Researcher: The target is the chemotaxis protein CheW from Thermotogota: MAEKKEQAVAKREKIEEILSFKIGKQEFAFNVDSVELVIERAEITPVPKSRSYIEGVMNLRGRIVPVVDLTKLIHIETEADQHFENVLIVKHEGAEVGFFVNEVREVINVKESEIDTGARTDQLDQKVRGVVKRGKRLILFMDIDQIMKACEGE

The starting minibinder is: EFVYRHKDMSLRRKGKGRYLLLARTPRGRLYVLAFSSEEEAERVFRRYREDFEAFREFLRRFIEER

This is the structural model for those sequences.
């Protein structure tokens, strides 16, 4: 019996396209499939007594979209005085959320083997899929399902 | 994967019929708009590929349209 050549599918690593961005000195990424819009900061209407990570809401083409501080959501300290210049809008399974960011960097192709999941289990919330290294850059690749669940009020 | 690239603007194809238009400022910042139509994405790309400031203004107005 000819052994199926460990099917090319089984030996081929899946490639994820991720969009990296910075909040303070920390670099994060989402899979590009969830990315809808990166724009200059818009006016945000604060929401009294909302969760600490919710900075407010914005009107996006007639839709009310919550704007979230990702670092508060995942409990990572950052510089307190960072002025956010951009909003990154994601959409996943019908839900839309905006994130304040300092800078959106680039799209990166990442092999699954390049995603270091060990740091997630020891130090980071389940909201992180793993760490991606690019030279000296360490990029926190986020789990969009978990992030969106957290934004919905867990 | 890129569908088109011109100076500081590119159009990338994503699976499932999605497209990303990416524009980079001289300071290296990236602006992004997603599309579900290649025709619409190409139209916007061709409209703004030579005029980044017009693209920035387009995006600013984009959030205000209904």
């Amino acid at each position: 019996m000819a052994e199926k050549k460990e099917q090319a599918v089984a030996k081929r690593e899946k490639i994820e396209e991720i969009l990296s961005f910075k909040i303070g000195k920390q670099e994060f990424a989402f899979n590009v499939d969830s990315v809808e819009l990166v724009i200059e900061r818009a006016e945000i209407t604060p929401v009294p007594k909302s969760r600490s990570y919710i900075e407010g809401v914005m009107n996006l083409r007639g839709r009310i979209v919550p704007v979230v501080d990702l670092t508060k959501l995942i409990h990572i300290e950052t510089e307190a005085d960072q002025h956010f210049e951009n909003v990154l809008i994601v959409k996943h399974e019908g839900a839309e959320v905006g994130f304040f960011v300092n800078e959106v960097r680039e799209v990166i192709n990442v092999k699954e083997s390049e995603i270091d999941t060990g740091a997630r289990t020891d130090q980071l919330d389940q909201k992180v899929r793993g760490v991606v290294k690019r030279g000296k850059r360490l990029i926190l690749f986020m789990d969009i399902d978990q992030i969106m669940k957290a934004c919905e009020g867990e | 994967e890129f569908v088109y690239r011109h100076k500081d603007m590119s159009l990338r194809r994503k699976g499932k019929g999605r497209y990303l238009l990416l524009a980079r400022t001289p300071r290296g910042r990236l602006y992004v708009l997603a599309f579900s139509s290649e025709e619409e994405a190409e139209r916007v790309f061709r409209r703004y590929r030579e005029d980044f400031e017009a693209f920035r203004e387009f995006l600013r107005r984009f959030i205000e349209e209904r």

Where do they meet?

Modeller: The binder's fourth strand pairs with target strands at Glu36, Val38 and Val104, while its second helix covers the target's Ile39, Leu60 and Arg61. All structures and binding outcomes here are computational estimates, not measurements.

Researcher: Hypothetically, would changing the binder's lysine 16 to asparagine and phenylalanine 62 to tryptophan make binding worse or better?

Modeller: Better, by prediction. Loop residue Asn16 gains hydrogen bonds to the target's Asp33. On the helix, the larger Trp62 keeps the hold on target Arg61 and reaches Leu37. Either substitution could be responsible, and this mutant becomes the parent sequence.

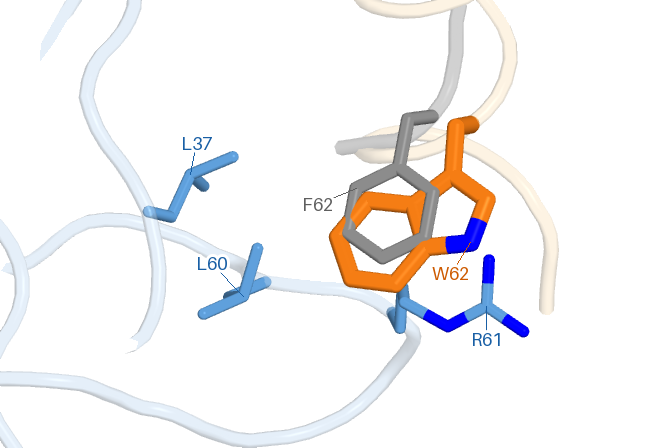
Phenylalanine 62 to tryptophan near target Leu37, Leu60 and Arg61, with the old side chain gray, the new orange and the target blue. These views use one predicted model apiece and draw its polar contacts as dashes; some don't hold up in repeat predictions, and the text doesn't count them.

Researcher: Is binding lost with leucine 30 to tyrosine and valine 32 to leucine?

Modeller: Yes, predicted binding declines sharply. Both enlarged fourth-strand residues touch more of the target, Tyr30 adding Arg105 and Glu106, and Leu32 adding Leu19, Val35 and Leu37. But binder Arg24 loses its hydrogen bond to target Arg105. The bulk may crowd the paired strands.

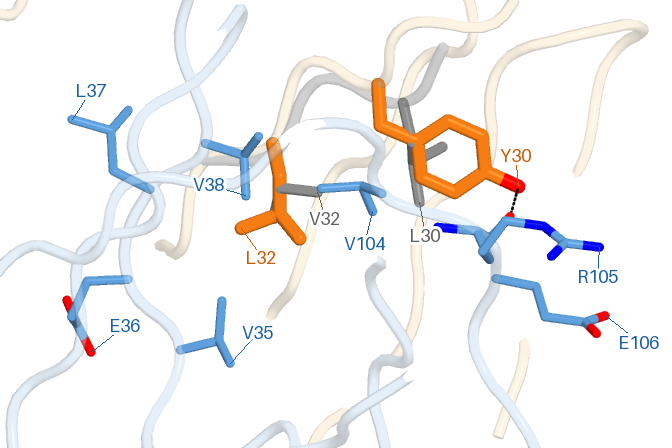
Leucine 30 to tyrosine and valine 32 to leucine beside target Val35 to Val38 and Val104 to Glu106.

Researcher: Would glycine 15 to leucine with arginine 60 to leucine help or hurt?

Modeller: Neither, really, in the model. Second-strand position 15 loses its backbone hydrogen bond to target Asp33, and helix position 60 its faint contact with target Glu40. New hydrogen bonds from binder Arg29 to target Glu85 and Asn86 may compensate.

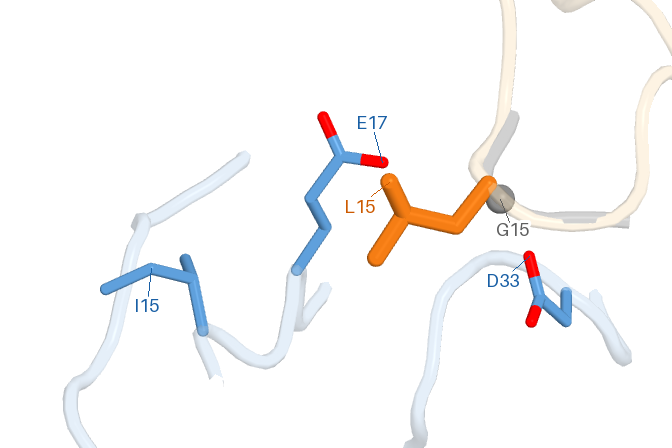
Glycine 15 to leucine near target Ile15, Glu17 and Asp33.

Researcher: With asparagine 16 to histidine and isoleucine 63 to tyrosine, does it hold on as well as before?

Modeller: No, it is expected to hold less well. His16 gives up the hydrogen bonds to target Asp33. On the helix, Tyr63 still covers target Ile39 and Leu60 but loses the backbone bond to Arg61. Either loss could matter.

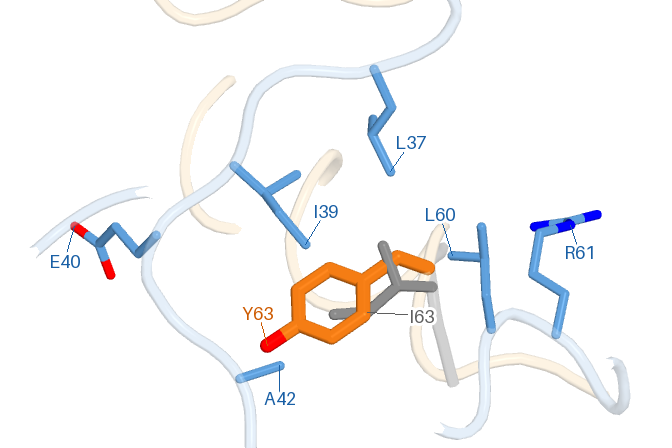
Isoleucine 63 to tyrosine near target Ile39, Ala42, Leu60 and Arg61.

Researcher: Would lysine 14 to threonine and valine 32 to glycine make it worse or better?

Modeller: Predicted binding is better, so this becomes the parent sequence. Second-strand Thr14 rests against target Val32 and Asp33 without lysine's hydrogen bonds, and binder Asn16 loses its bonds too. Gly32 keeps only the backbone pairing with target Val38, while binder Tyr31 gains a hydrogen bond to target Asn86. Smaller residues may let the strands settle together, though neither substitution is isolated.

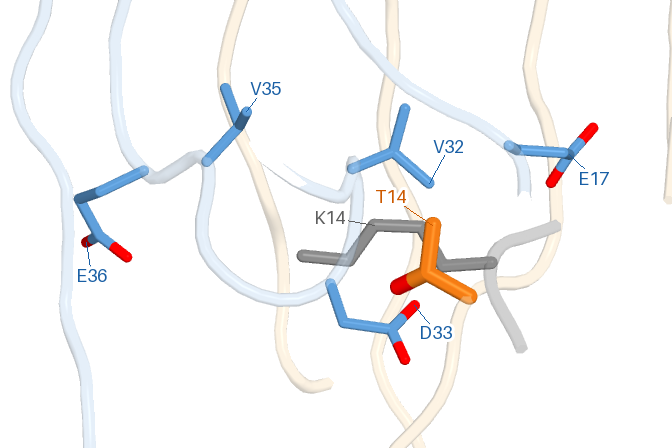
Lysine 14 to threonine near target Val32, Asp33 and Val35.

Researcher: Is binding lost with leucine 59 to tryptophan and tryptophan 62 to lysine?

Modeller: Yes, the prediction is far worse, with no reliable bound arrangement. In the parent's helix, Leu59 lies against target Ile39, and Trp62 against target Leu60 and Arg61. An oversized ring, or a positive charge beside that arginine, could be to blame.

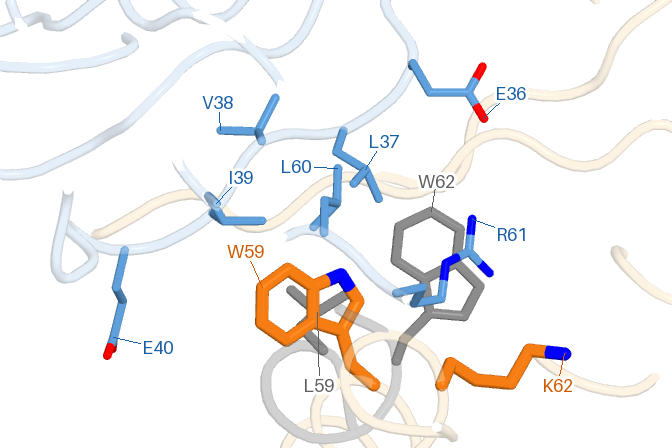
Leucine 59 to tryptophan and tryptophan 62 to lysine near target Ile39, Leu60 and Arg61.

Researcher: Would tyrosine 31 to lysine with arginine 66 to glutamine help or hurt?

Modeller: Neither, by prediction. Lys31 loses contact with target Val38 but still lies along Ile39 and Glu40 and bonds to Asn86, so the ring seems dispensable. The binder's terminal residue 66 only grazes the target either way.

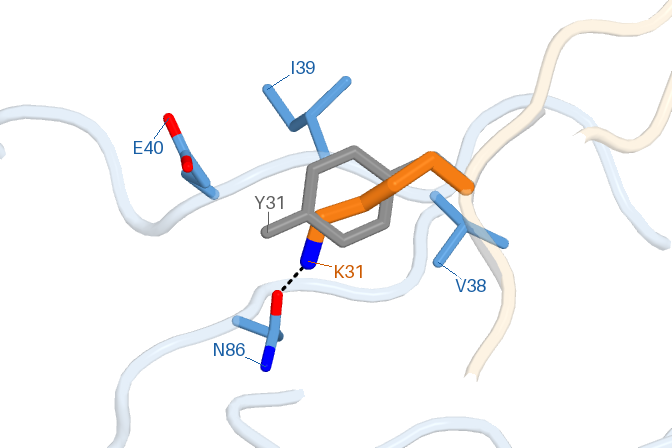
Tyrosine 31 to lysine near target Val38, Ile39, Glu40 and Asn86.

Researcher: Does the mutant with arginine 12 to isoleucine and arginine 60 to lysine hold on as well?

Modeller: Yes, about as well in the model. Second-strand Ile12 gives up the salt bridge to target Glu17 but still touches Val107. Lys60 preserves the positive charge and the salt bridge to target Glu40.

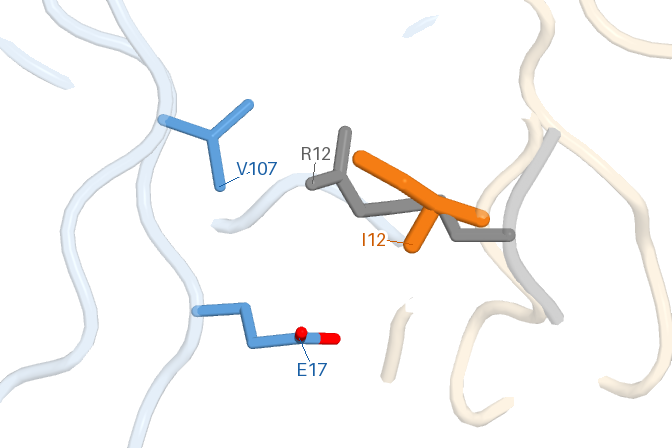
Arginine 12 to isoleucine near target Glu17 and Val107.

Researcher: Would arginine 12 to methionine and glycine 15 to histidine make it worse or better?

Modeller: Neither, as computed. Flexible Met12 trades the salt bridge for packing against target Glu17 and Val32, still touching Val107. His15 keeps the backbone bond to target Asp33, and binder Asn16 regains its own.

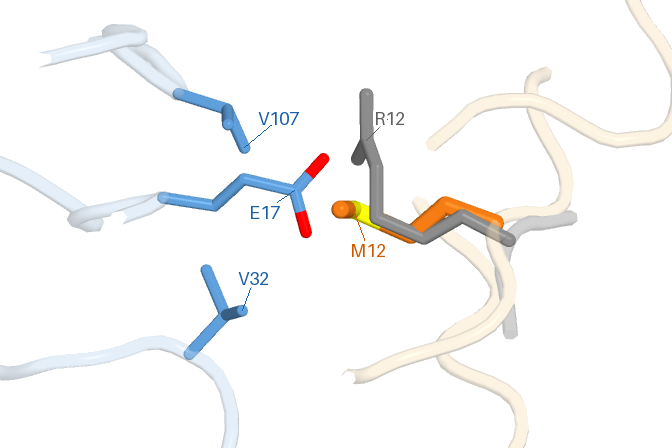
Arginine 12 to methionine near target Glu17, Val32 and Val107.

Researcher: Is binding lost with arginine 12 to tyrosine and arginine 66 to glutamine?

Modeller: No, predicted binding is preserved. Tyr12 also keeps contact with target Val107 without the salt bridge, suggesting that charge is optional here. Gln66 hydrogen bonds to the backbone of target Gly62, with no evident benefit.

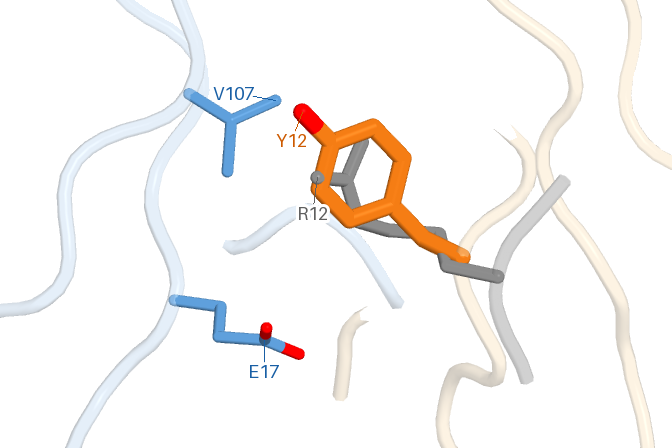
Arginine 12 to tyrosine near target Glu17 and Val107.

Researcher: Would arginine 24 to methionine with leucine 59 to alanine help or hurt?

Modeller: It is predicted to hurt badly. On the third strand, Met24 cannot make arginine's hydrogen bond to the backbone of target Arg105. Ala59 seems too short to reach target Ile39. The two losses cannot be separated.

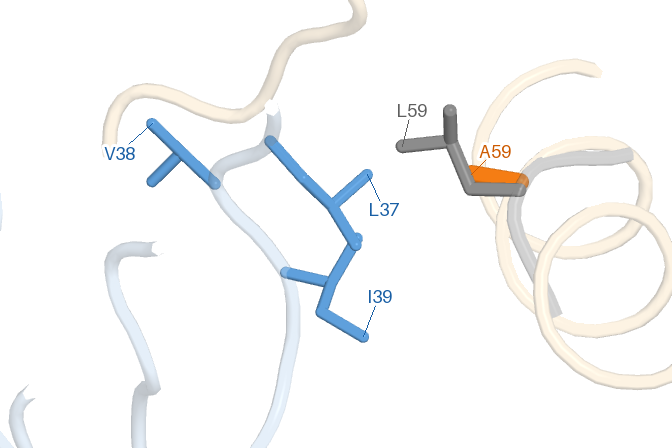
Leucine 59 to alanine near target Leu37, Val38 and Ile39.

Researcher: With glycine 32 to tryptophan and isoleucine 63 to aspartate, does it hold on as well?

Modeller: No, it is expected to hold far less well, and no dependable complex emerges. Tryptophan may obstruct the pairing with target Val38, while aspartate brings charge to where isoleucine met the target's hydrophobic Leu37 and Leu60.

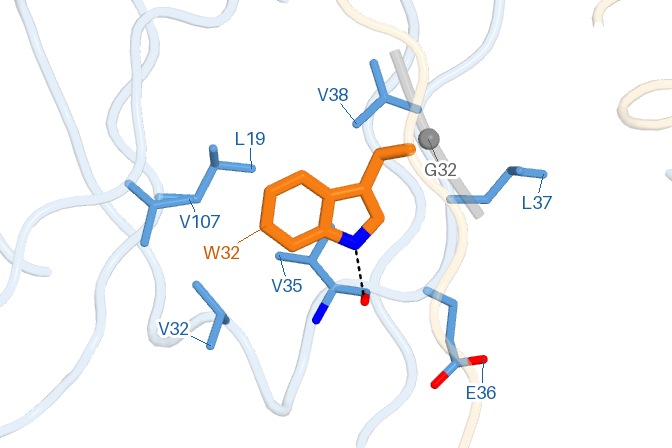
Glycine 32 to tryptophan near target Leu19, Val35, Leu37 and Val38.

Researcher: Would arginine 13 to proline and tryptophan 62 to arginine make it worse or better?

Modeller: Worse, in the model. Position 13 only brushes target Glu17 either way, though proline could distort the second strand. Arg62 loses the contact with target Leu60 and the hydrogen bond to Arg61, and probably repels that arginine.

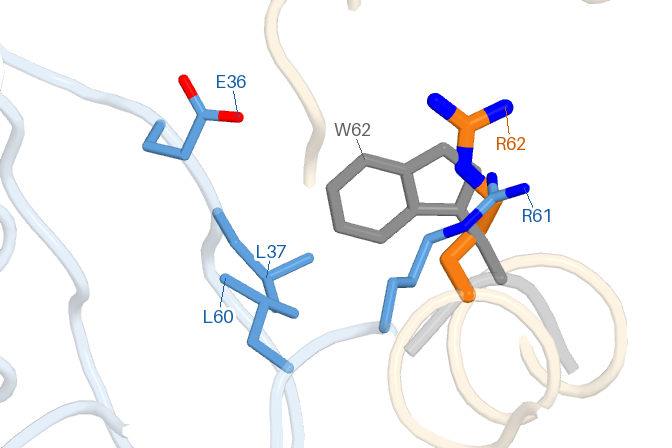
Tryptophan 62 to arginine near target Leu37, Leu60 and Arg61.

Researcher: Is binding lost with threonine 14 to tyrosine and tyrosine 31 to isoleucine?

Modeller: Yes, computed binding declines. Tyr14 keeps target Val32 but loses Asp33, and nonpolar Ile31 cannot hydrogen bond to target Asn86. The binder's Gly15 and Arg60 also release target Asp33 and Glu40, so the cause may be spread out.

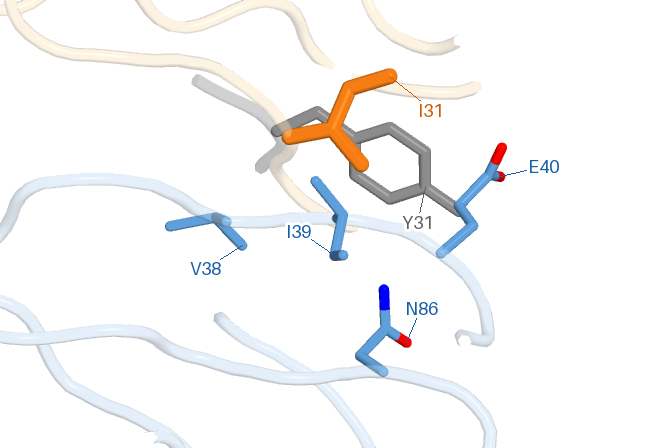
Tyrosine 31 to isoleucine near target Val38, Ile39, Glu40 and Asn86.

Researcher: Would tyrosine 31 to tryptophan with glycine 32 to tyrosine help or hurt?

Modeller: The model says it hurts greatly. Trp31 loses the bond to target Asn86. Tyr32 gains many contacts, including target Leu19 and Val35, but binder Thr14 and Gly15 lose Asp33. The added ring at 32 may displace neighbouring contacts.

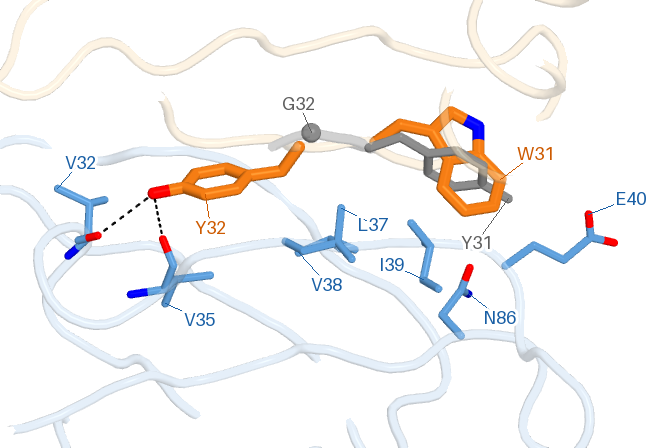
Tyrosine 31 to tryptophan and glycine 32 to tyrosine near target Val35, Val38, Glu40 and Asn86.

Researcher: Does the mutant with glutamate 1 to asparagine and tyrosine 31 to asparagine hold on as well?

Modeller: Yes, about as well by prediction. The binder's first residue loses only a marginal contact with target Glu17. Asn31 packs less but hydrogen bonds to target Glu40 instead of Asn86, perhaps offsetting binder Leu30's lost pairing with target Val104.

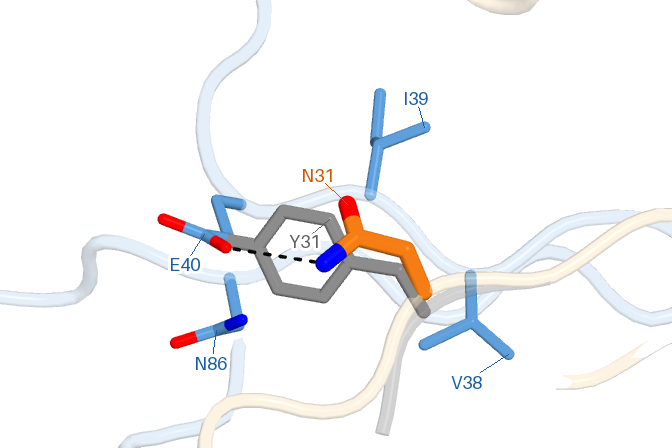
Tyrosine 31 to asparagine near target Ile39, Glu40 and Asn86.

Researcher: Which design is best overall?

Modeller: The parent sequence carrying Thr14, Asn16, Gly32 and Trp62, predicted to bind far better than the start: EFVYRHKDMSLRRTGNGRYLLLARTPRGRLYGLAFSSEEEAERVFRRYREDFEAFREFLRRWIEER

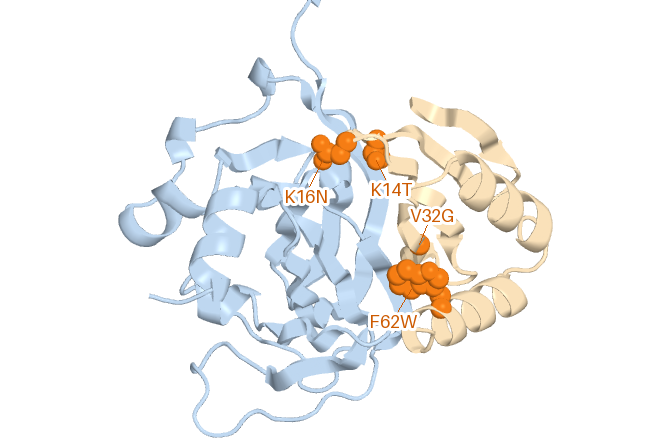
The final complex, with the target pale blue, the binder pale orange and side chains that differ from the start as orange spheres.

Researcher: What does this target want from a binder?

Modeller: The predictions favor backbone pairing from binder positions 30, 32 and 34 to target Val104, Val38 and Glu36, with glycine at 32 and a polar group at 31 that reaches target Asn86 or Glu40. On the helix, they favor Leu59, Trp62 and Ile63 over the target's Leu37, Ile39, Leu60 and Arg61. The best design also has a compact Thr14 beside target Asp33, Arg24 bonded to the backbone of target Arg105, and arginines facing the target's glutamates, though position 12 accepts uncharged residues that touch target Val107.

They disfavor bulk at binder position 32, a much larger or smaller residue at 59, positive charge at 62, and tyrosine or aspartate at 63. Because the substitutions come in pairs, each of these preferences remains an inference.